# Binding a polar helix and loop on a DUF4286 family protein

Charged and polar groups are comfortable in water, so a binder that covers them must replace the hydrogen bonds it takes away. That is the problem at this site on a DUF4286 family protein from a Deltaproteobacteria bacterium, where a largely polar helical stretch runs into a loop bearing a histidine, aspartates and leucines. Every structure and outcome here is computed, and none is measured.

Target sequence: MGDAPTTPTTERGLMLVFSNSTDPGRIAEFNRWYDEIHLREVLQVPGVVGATRYELDEDQMMPGDDGFGRRFLAIYEIEAEDLGRVRDVLRSTSGERSHSDLLELDPLPAMAIFRQLGPRMDP

Starting minibinder, 78 residues: MRRYEDLTPRQRRALDKIIEKLAEVKGETYTLDDVIFLEQGPDYIVVRVGDYVFLIDGNKVYNLASYGSHTNLTFTVD

Computed backbone of the complex, before any changes:
Amino acid sequence: MGDAPTTPTTERGLMLVFSNSTDPGRIAEFNRWYDEIHLREVLQVPGVVGATRYELDEDQMMPGDDGFGRRFLAIYEIEAEDLGRVRDVLRSTSGERSHSDLLELDPLPAMAIFRQLGPRMDP
Amino acid sequence: MRRYEDLTPRQRRALDKIIEKLAEVKGETYTLDDVIFLEQGPDYIVVRVGDYVFLIDGNKVYNLASYGSHTNLTFTVD
Repeated sequence: MGDAPTTPTTERGLMLVFSNSTDPGRIAEFNRWYDEIHLREVLQVPGVVGATRYELDEDQMMPGDDGFGRRFLAIYEIEAEDLGRVRDVLRSTSGERSHSDLLELDPLPAMAIFRQLGPRMDP
Repeated sequence: MRRYEDLTPRQRRALDKIIEKLAEVKGETYTLDDVIFLEQGPDYIVVRVGDYVFLIDGNKVYNLASYGSHTNLTFTVD
């Protein structure tokens, strides 16, 4: 039995969160709060099974590409029977999580949830 | 940005309730003039009131952020 733990009703997806800091002089502090506190709190939400943060690279595909005006990206991996329910819990519990005035909210972070269409492909 | 006259009756009730809850729960008094509109769409708005950020989405109000406090003020509007 090669894949015994497979569940046919599990939905998988990613929540992408593009953000900036309010203070370019305090990026290290912003990253510490994000990495050491914020990611861990989001990971406590049932269905959020992984998280990785990225910073916009200097080299982009097109000369004008600028990360949609955001410098940081958090990618959360989500696995649940209903991704919409995970979204609902994330929205309803957001006020319980720690927040930092180093997270720019004007403009708001850009967010999108994507549902996995097919299996991971390897070379 | 968005003016109070442009709010739906439900959005107006939600905003009034936010101000009421901040006074009742946190002891913090705000008026409608203290409200900062961060984002608006056809059926939702995002506002900042003092140290708090709220999403008003239909009849649901979500407390998205609270600077310096972890109190969750999320609720439903009738």

At the start, the binder's fourth strand lies against the target helix, with N63 and L64 making backbone hydrogen bonds to target G95 and S94. The following loop reaches target E96 and H99. Binder D57 forms a salt bridge with target R91, while binder L38 and V46 rest against target D106 and L108, respectively.

All mutations are in the binder, and each variant is compared with its parent, the best design so far.

## H70P

Say we engineer H70P into the binder. Gain, loss, or no real change in binding?

No real change is predicted, and the parent stays. Loop residue H70 hydrogen-bonds to the backbone of target E96 and touches S98. Proline instead rests against E96, while binder T71 gains a backbone hydrogen bond with target G95. The gains and losses may cancel.

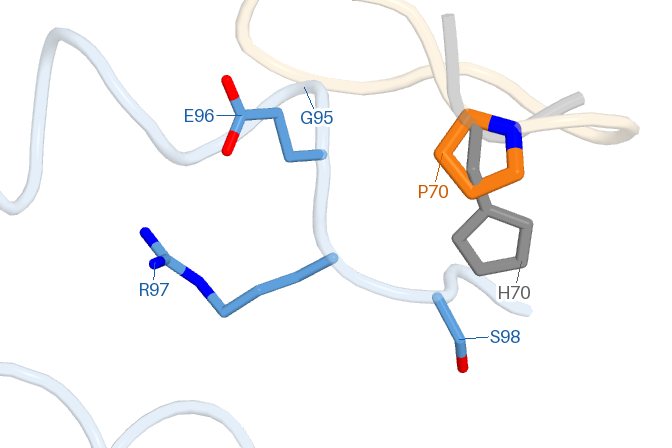
H70P near target G95, E96, R97 and S98, with the old side chain gray, the new one orange and target residues blue. The close-ups each come from a single predicted structure, whose polar contacts are dashed; the discussion ignores those that don't recur across predictions.

## I36K/A65V

Does I36K/A65V improve complementarity with the target?

Yes, predicted binding improves, and both mutations carry forward. On the first strand, I36 has no lasting target contact, whereas lysine forms a salt bridge with target D106. On the fourth, valine keeps alanine's contact with target H99 and also reaches L105, plausibly burying more nonpolar surface. Binder Y67 loses touch with target S100. Either mutation could account for the gain.

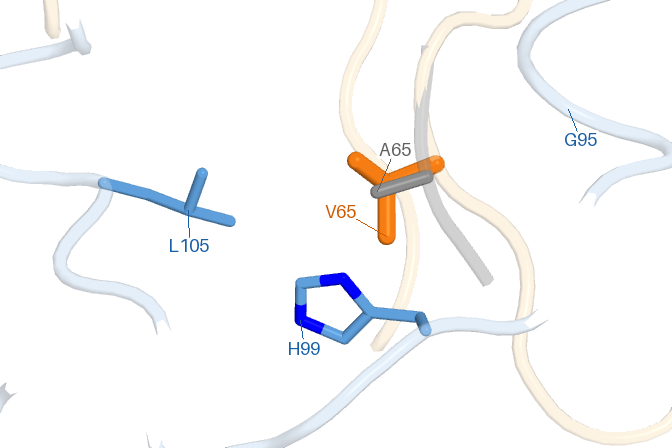
A65V beside target G95, H99 and L105.

## L64N/Y67S

Is complex formation favoured or disfavoured by L64N/Y67S?

Strongly disfavoured in the prediction, so the parent stays. There, L64 makes its backbone bond to target S94, and Y67 hydrogen-bonds to target H99 and D101. The variant cannot be placed reliably on the target. Both replacements remove nonpolar bulk, which may matter, but their effects cannot be separated.

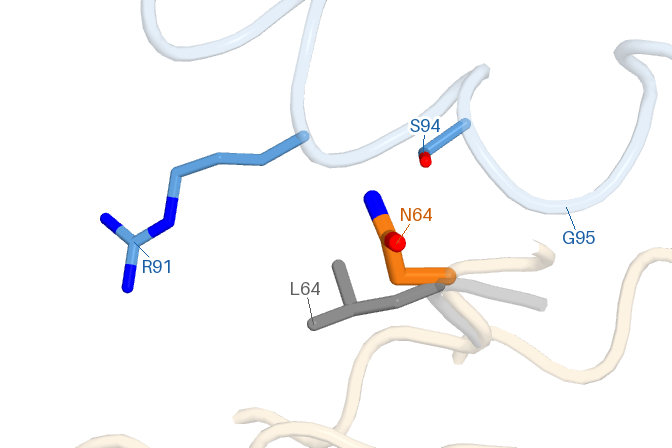
L64N laid onto the parent's pose, with target R91, S94 and G95.

## L64P

Suppose we introduce L64P alone. Does binding rise, fall or hold?

It is predicted to fall sharply, and leucine stays. The parent's backbone bond to target S94 gives way to an uncertain binding arrangement. Proline lacks an amide hydrogen and restricts backbone angles, so it probably disrupts the strand that meets the target helix.

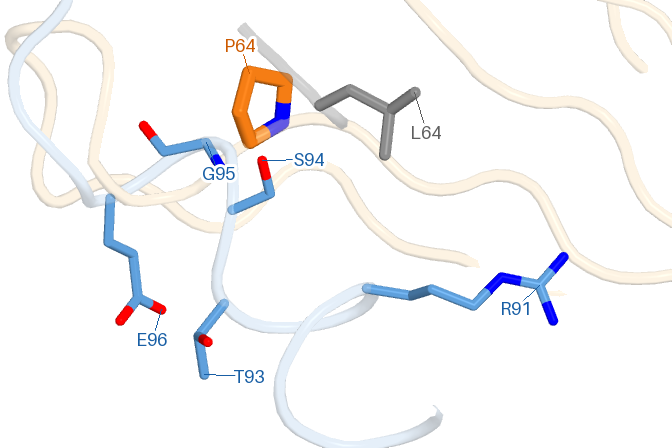
L64P overlaid on the parent's pose, with target R91, T93, S94, G95 and E96.

## K36V

Does K36V make a better match to the target?

No, computed binding is about the same, and lysine stays. Valine gives up the salt bridge with target D106 and makes no stable contact in its place. That bridge seems to add little, perhaps because water competes for both charges. This points to A65V as the likelier source of the earlier gain.

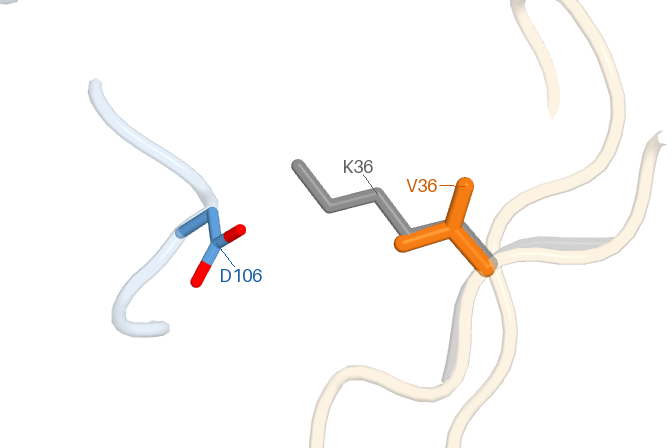
K36V beside target D106.

## Y62H/L64I

Does Y62H/L64I favour or disfavour the complex?

The modelled complex is heavily disfavoured, and neither mutation is kept. In the parent's fourth strand, Y62 lies against target R91 and S92, and L64 bonds to target S94. The variant has no dependable docking position. Histidine offers a smaller, more polar ring, and isoleucine branches closer to the backbone than leucine. Either could spoil the fit.

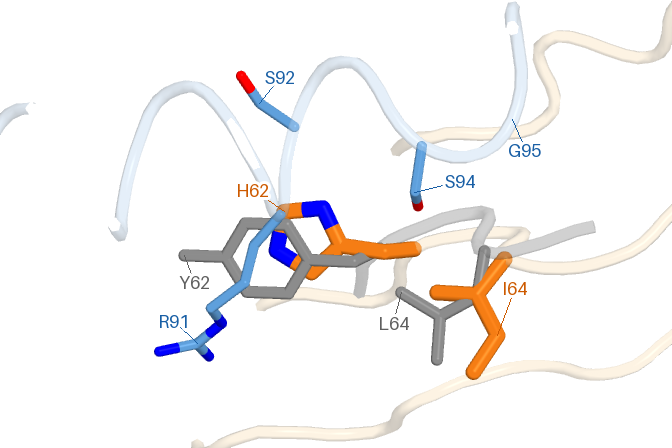
Y62H/L64I with target R91, S92, S94 and G95.

## L64Y/N72H

Say we build in L64Y/N72H. Gain, loss, or little difference?

A large predicted loss, leaving the parent in place. Alongside the bond from L64 to target S94, the parent has loop residue N72 hydrogen-bonding to target E96 and the S92 backbone. How the variant would sit is unclear. Tyrosine may crowd the strand, or histidine may fail to reproduce asparagine's bonding geometry.

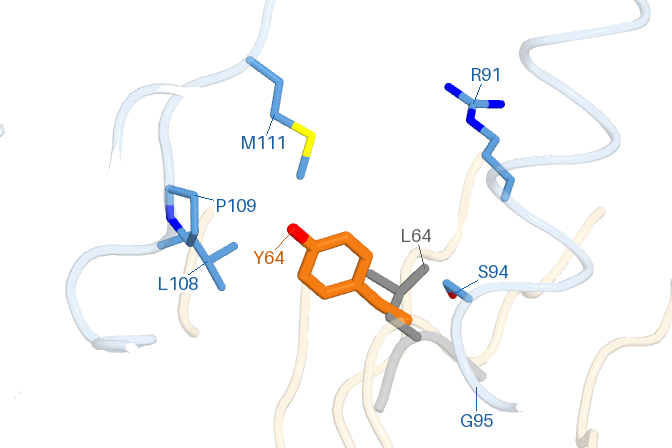
L64Y among target R91, S94, G95, L108, P109 and M111.

## Y62Q/S66L

Does Y62Q/S66L improve the fit at the interface?

No, predicted binding worsens greatly, and the pair is dropped. Glutamine removes the ring that covers target R91 and S92, while leucine enlarges a fourth-strand serine that only grazes target G95. Lost packing and crowding are both plausible, but the variant yields no trustworthy complex to tell them apart.

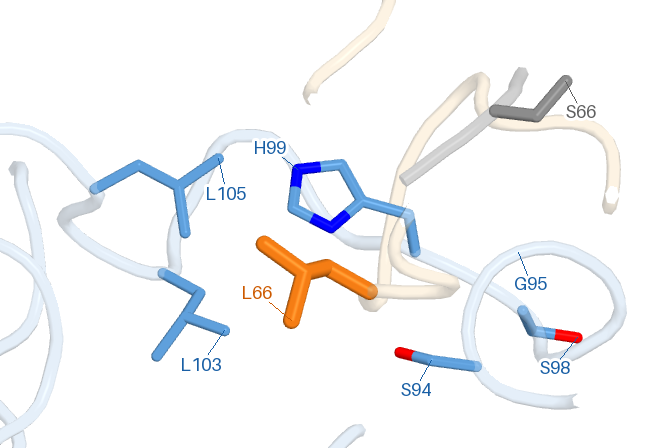
S66L placed on the parent's pose, with target S94, G95, S98, H99, L103 and L105.

## E39P/L55F

Is association helped or hindered by E39P/L55F?

Severely hindered, by prediction, so the parent remains. Its E39, on the first strand, contacts target L108, and its L55, on the third, just brushes target R91. The variant's placement is unresolved. Proline may distort its strand, though a cost from the larger phenylalanine is also possible.

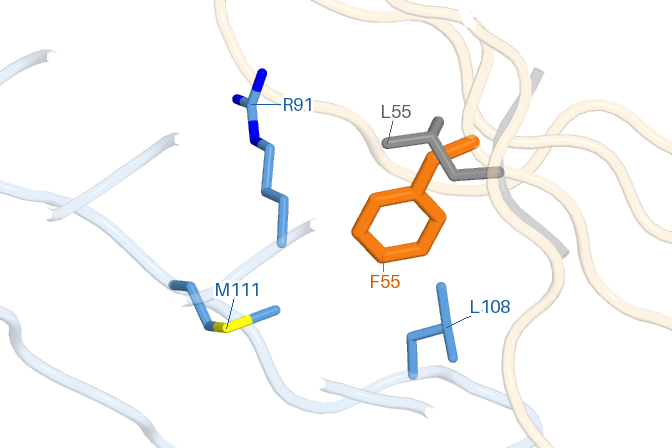
L55F near target R91, L108 and M111.

## H70P with I36K/A65V in place

Say we now put H70P into this parent. Gain, loss, or no real change?

A predicted gain, and proline carries forward. Here H70 has no persistent target contact, while proline lies against target E96, and binder Y67 regains contact with target S100. In the starting design, the same mutation sacrifices a hydrogen bond. Having none to lose here may explain the difference.

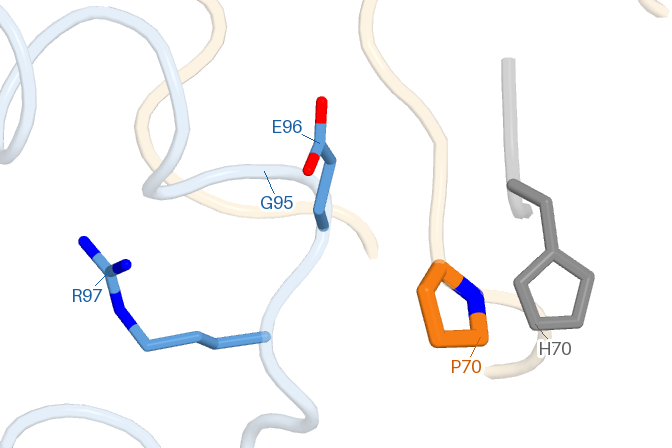
H70P beside target G95, E96 and R97.

## N63L/Y67L

Does N63L/Y67L improve complementarity?

Yes, modelled binding improves, and this variant becomes the parent. L63 keeps the backbone hydrogen bond with target G95 and adds packing there, plausibly because glycine leaves room for a nonpolar neighbour. In the loop, L67 retains target H99 but gives up tyrosine's contacts with S100 and D101. Binder L55 now presses against target R91, while binder N72 loses its bond to the target S92 backbone. Neither mutation can be credited alone.

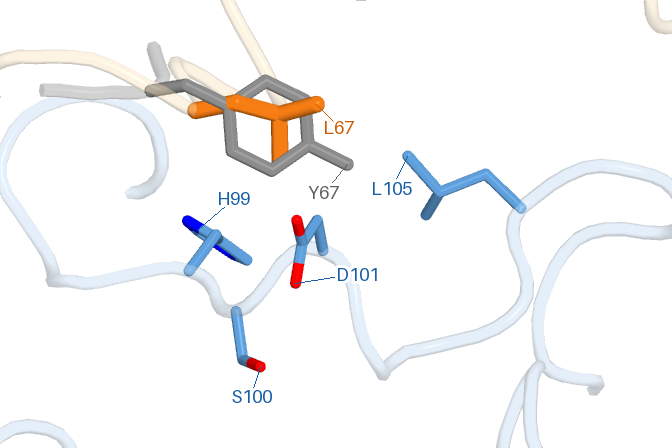
Y67L with target H99, S100, D101 and L105.

## Y62W/S66D

Is complex formation favoured or disfavoured by Y62W/S66D?

It is predicted to be strongly disfavoured, and the parent stays. Tryptophan meets target R91 and S92 as tyrosine does, and aspartate, like serine, only skims target G95 and H99. These contacts do not explain the loss. The larger ring or a poorly solvated new charge might.

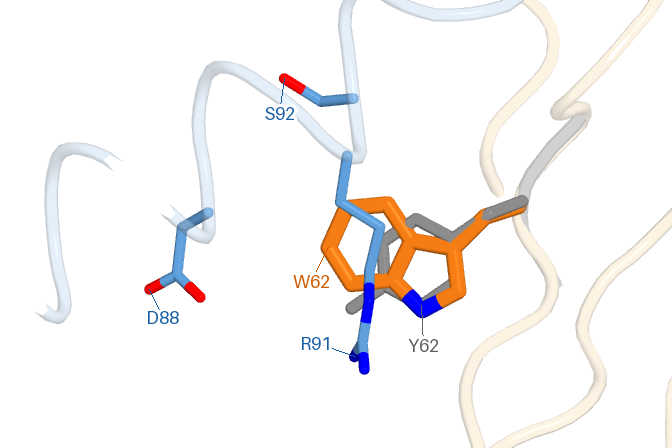
Y62W near target D88, R91 and S92.

## L38F/L55F

Suppose we make L38F/L55F. Is binding stronger, weaker or similar?

Weaker in the prediction, so both leucines stay. On the first strand, F38 adds target L105 to the existing D106 and L108 contacts. F55 still meets target R91, but binder E39 loses target L108. The rings may displace neighbouring packing, costing more than they add.

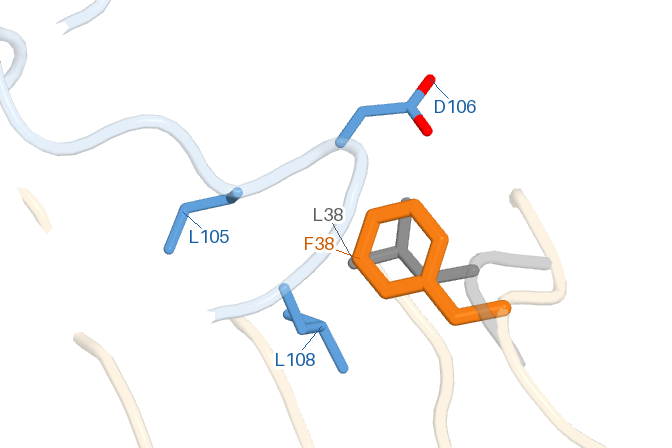
L38F beside target L105, D106 and L108.

## S66D/S69G

Does S66D/S69G suit the target better?

No, computed binding is far worse, and neither mutation is kept. Position 66 still makes only glancing contact with target G95 and H99. Loop position 69 goes from no settled contact to brushing target G95. Such small shifts leave the result unexplained. S66D is shared by two large losses, which casts suspicion on it without isolating it, and glycine could also loosen the loop.

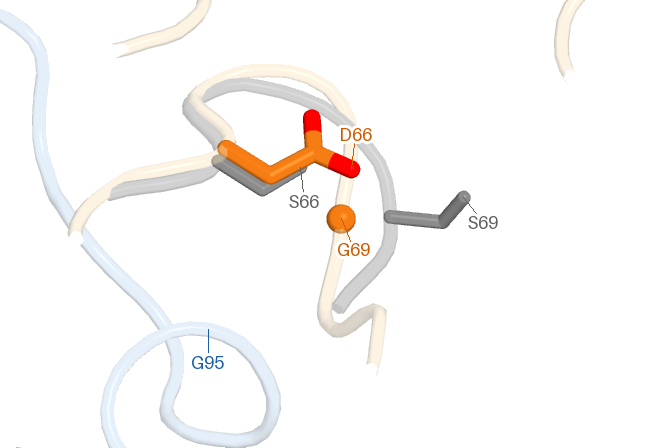
S66D/S69G near target G95.

## L67F

Is the complex favoured or disfavoured by L67F?

Greatly disfavoured in the model, so leucine stays. L67 contacts target H99, whereas phenylalanine also reaches S100, D101 and L105. Broader contact need not help: the ring may shield polar S100 and D101 from water without offering the hydroxyl that tyrosine has.

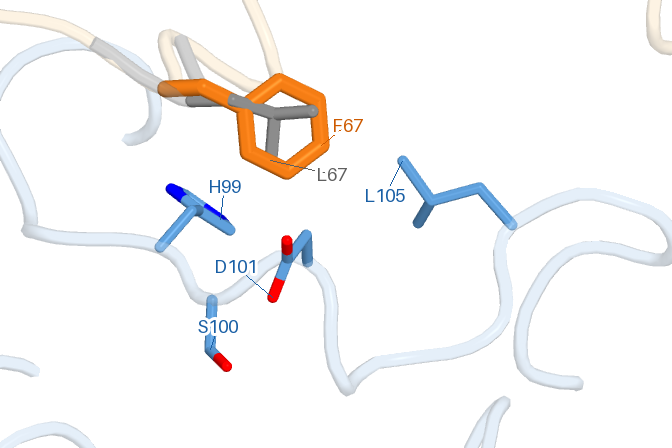
L67F with target H99, S100, D101 and L105.

## T74N

Say we engineer in T74N. Gain, loss, or no real change?

A predicted gain, and the mutation is kept. Both threonine and asparagine hydrogen-bond to the backbone of target S92. Elsewhere, binder L67 gains contact with target L105, and binder P70 with target S98. Asparagine's longer reach may preserve the bond while letting the loop settle more closely.

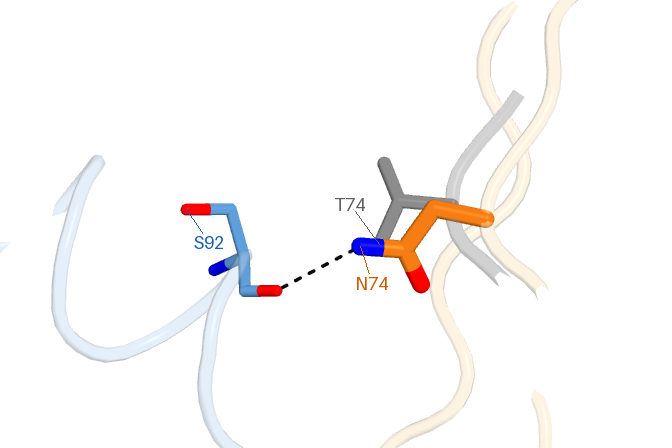
T74N beside target S92.

## Y4F/T71S

Does Y4F/T71S improve complementarity at the interface?

No, predicted binding is essentially unchanged, and the parent stays. Position 4, in the first helix, has no regular target contact with either ring. Loop position 71 keeps its bonds to target G95 and E96, which need only backbone atoms. Binder L67 loses target L105, and binder P70 loses target R97 and S98, at no evident cost, so those contacts may not explain the T74N gain either.

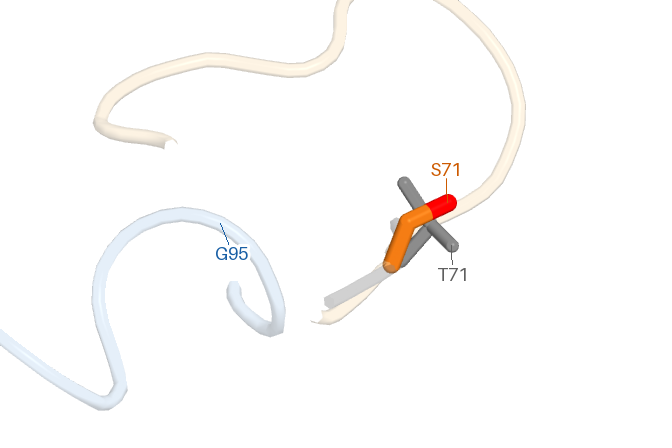
T71S near target G95.

## The resulting design

The best design carries I36K/N63L/A65V/Y67L/H70P/T74N. It is predicted to bind far better than the starting design, and its interface is modelled with confidence.

Final sequence: MRRYEDLTPRQRRALDKIIEKLAEVKGETYTLDDVKFLEQGPDYIVVRVGDYVFLIDGNKVYLLVSLGSPTNLNFTVD

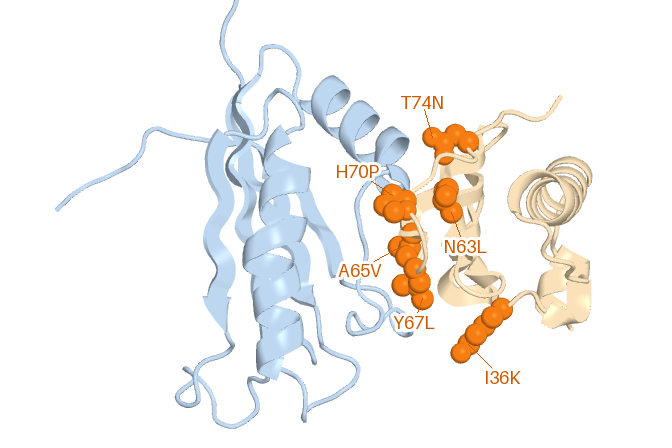
The whole final complex, with the target pale blue, the binder pale orange and side chains that differ from the start as orange spheres.

## What this target wants from a binder

The predictions favour a strand and loop that meet the target helix through backbone hydrogen bonds: binder L63 to target G95, L64 to S94, and T71 to G95 and E96. Binder N72 and N74 add polar partners for target E96 and the S92 backbone.

Around these bonds, they favour modest nonpolar side chains: binder L63 over target G95, V65 and L67 against H99 and L105, and P70 against E96. The best design also keeps binder L38, E39 and V46 against target L108, and surrounds target R91 with the charge of D57 and the packing of L55 and Y62. The salt bridge from binder K36 appears optional.

The clearest things to avoid in the binder are proline at 64 and phenylalanine at 67, each a large predicted loss on its own. Other replacements of L64, replacements of Y62 or S66, proline at 39 and phenylalanine at 38 or 55 also warrant caution, although that evidence comes only from paired mutations.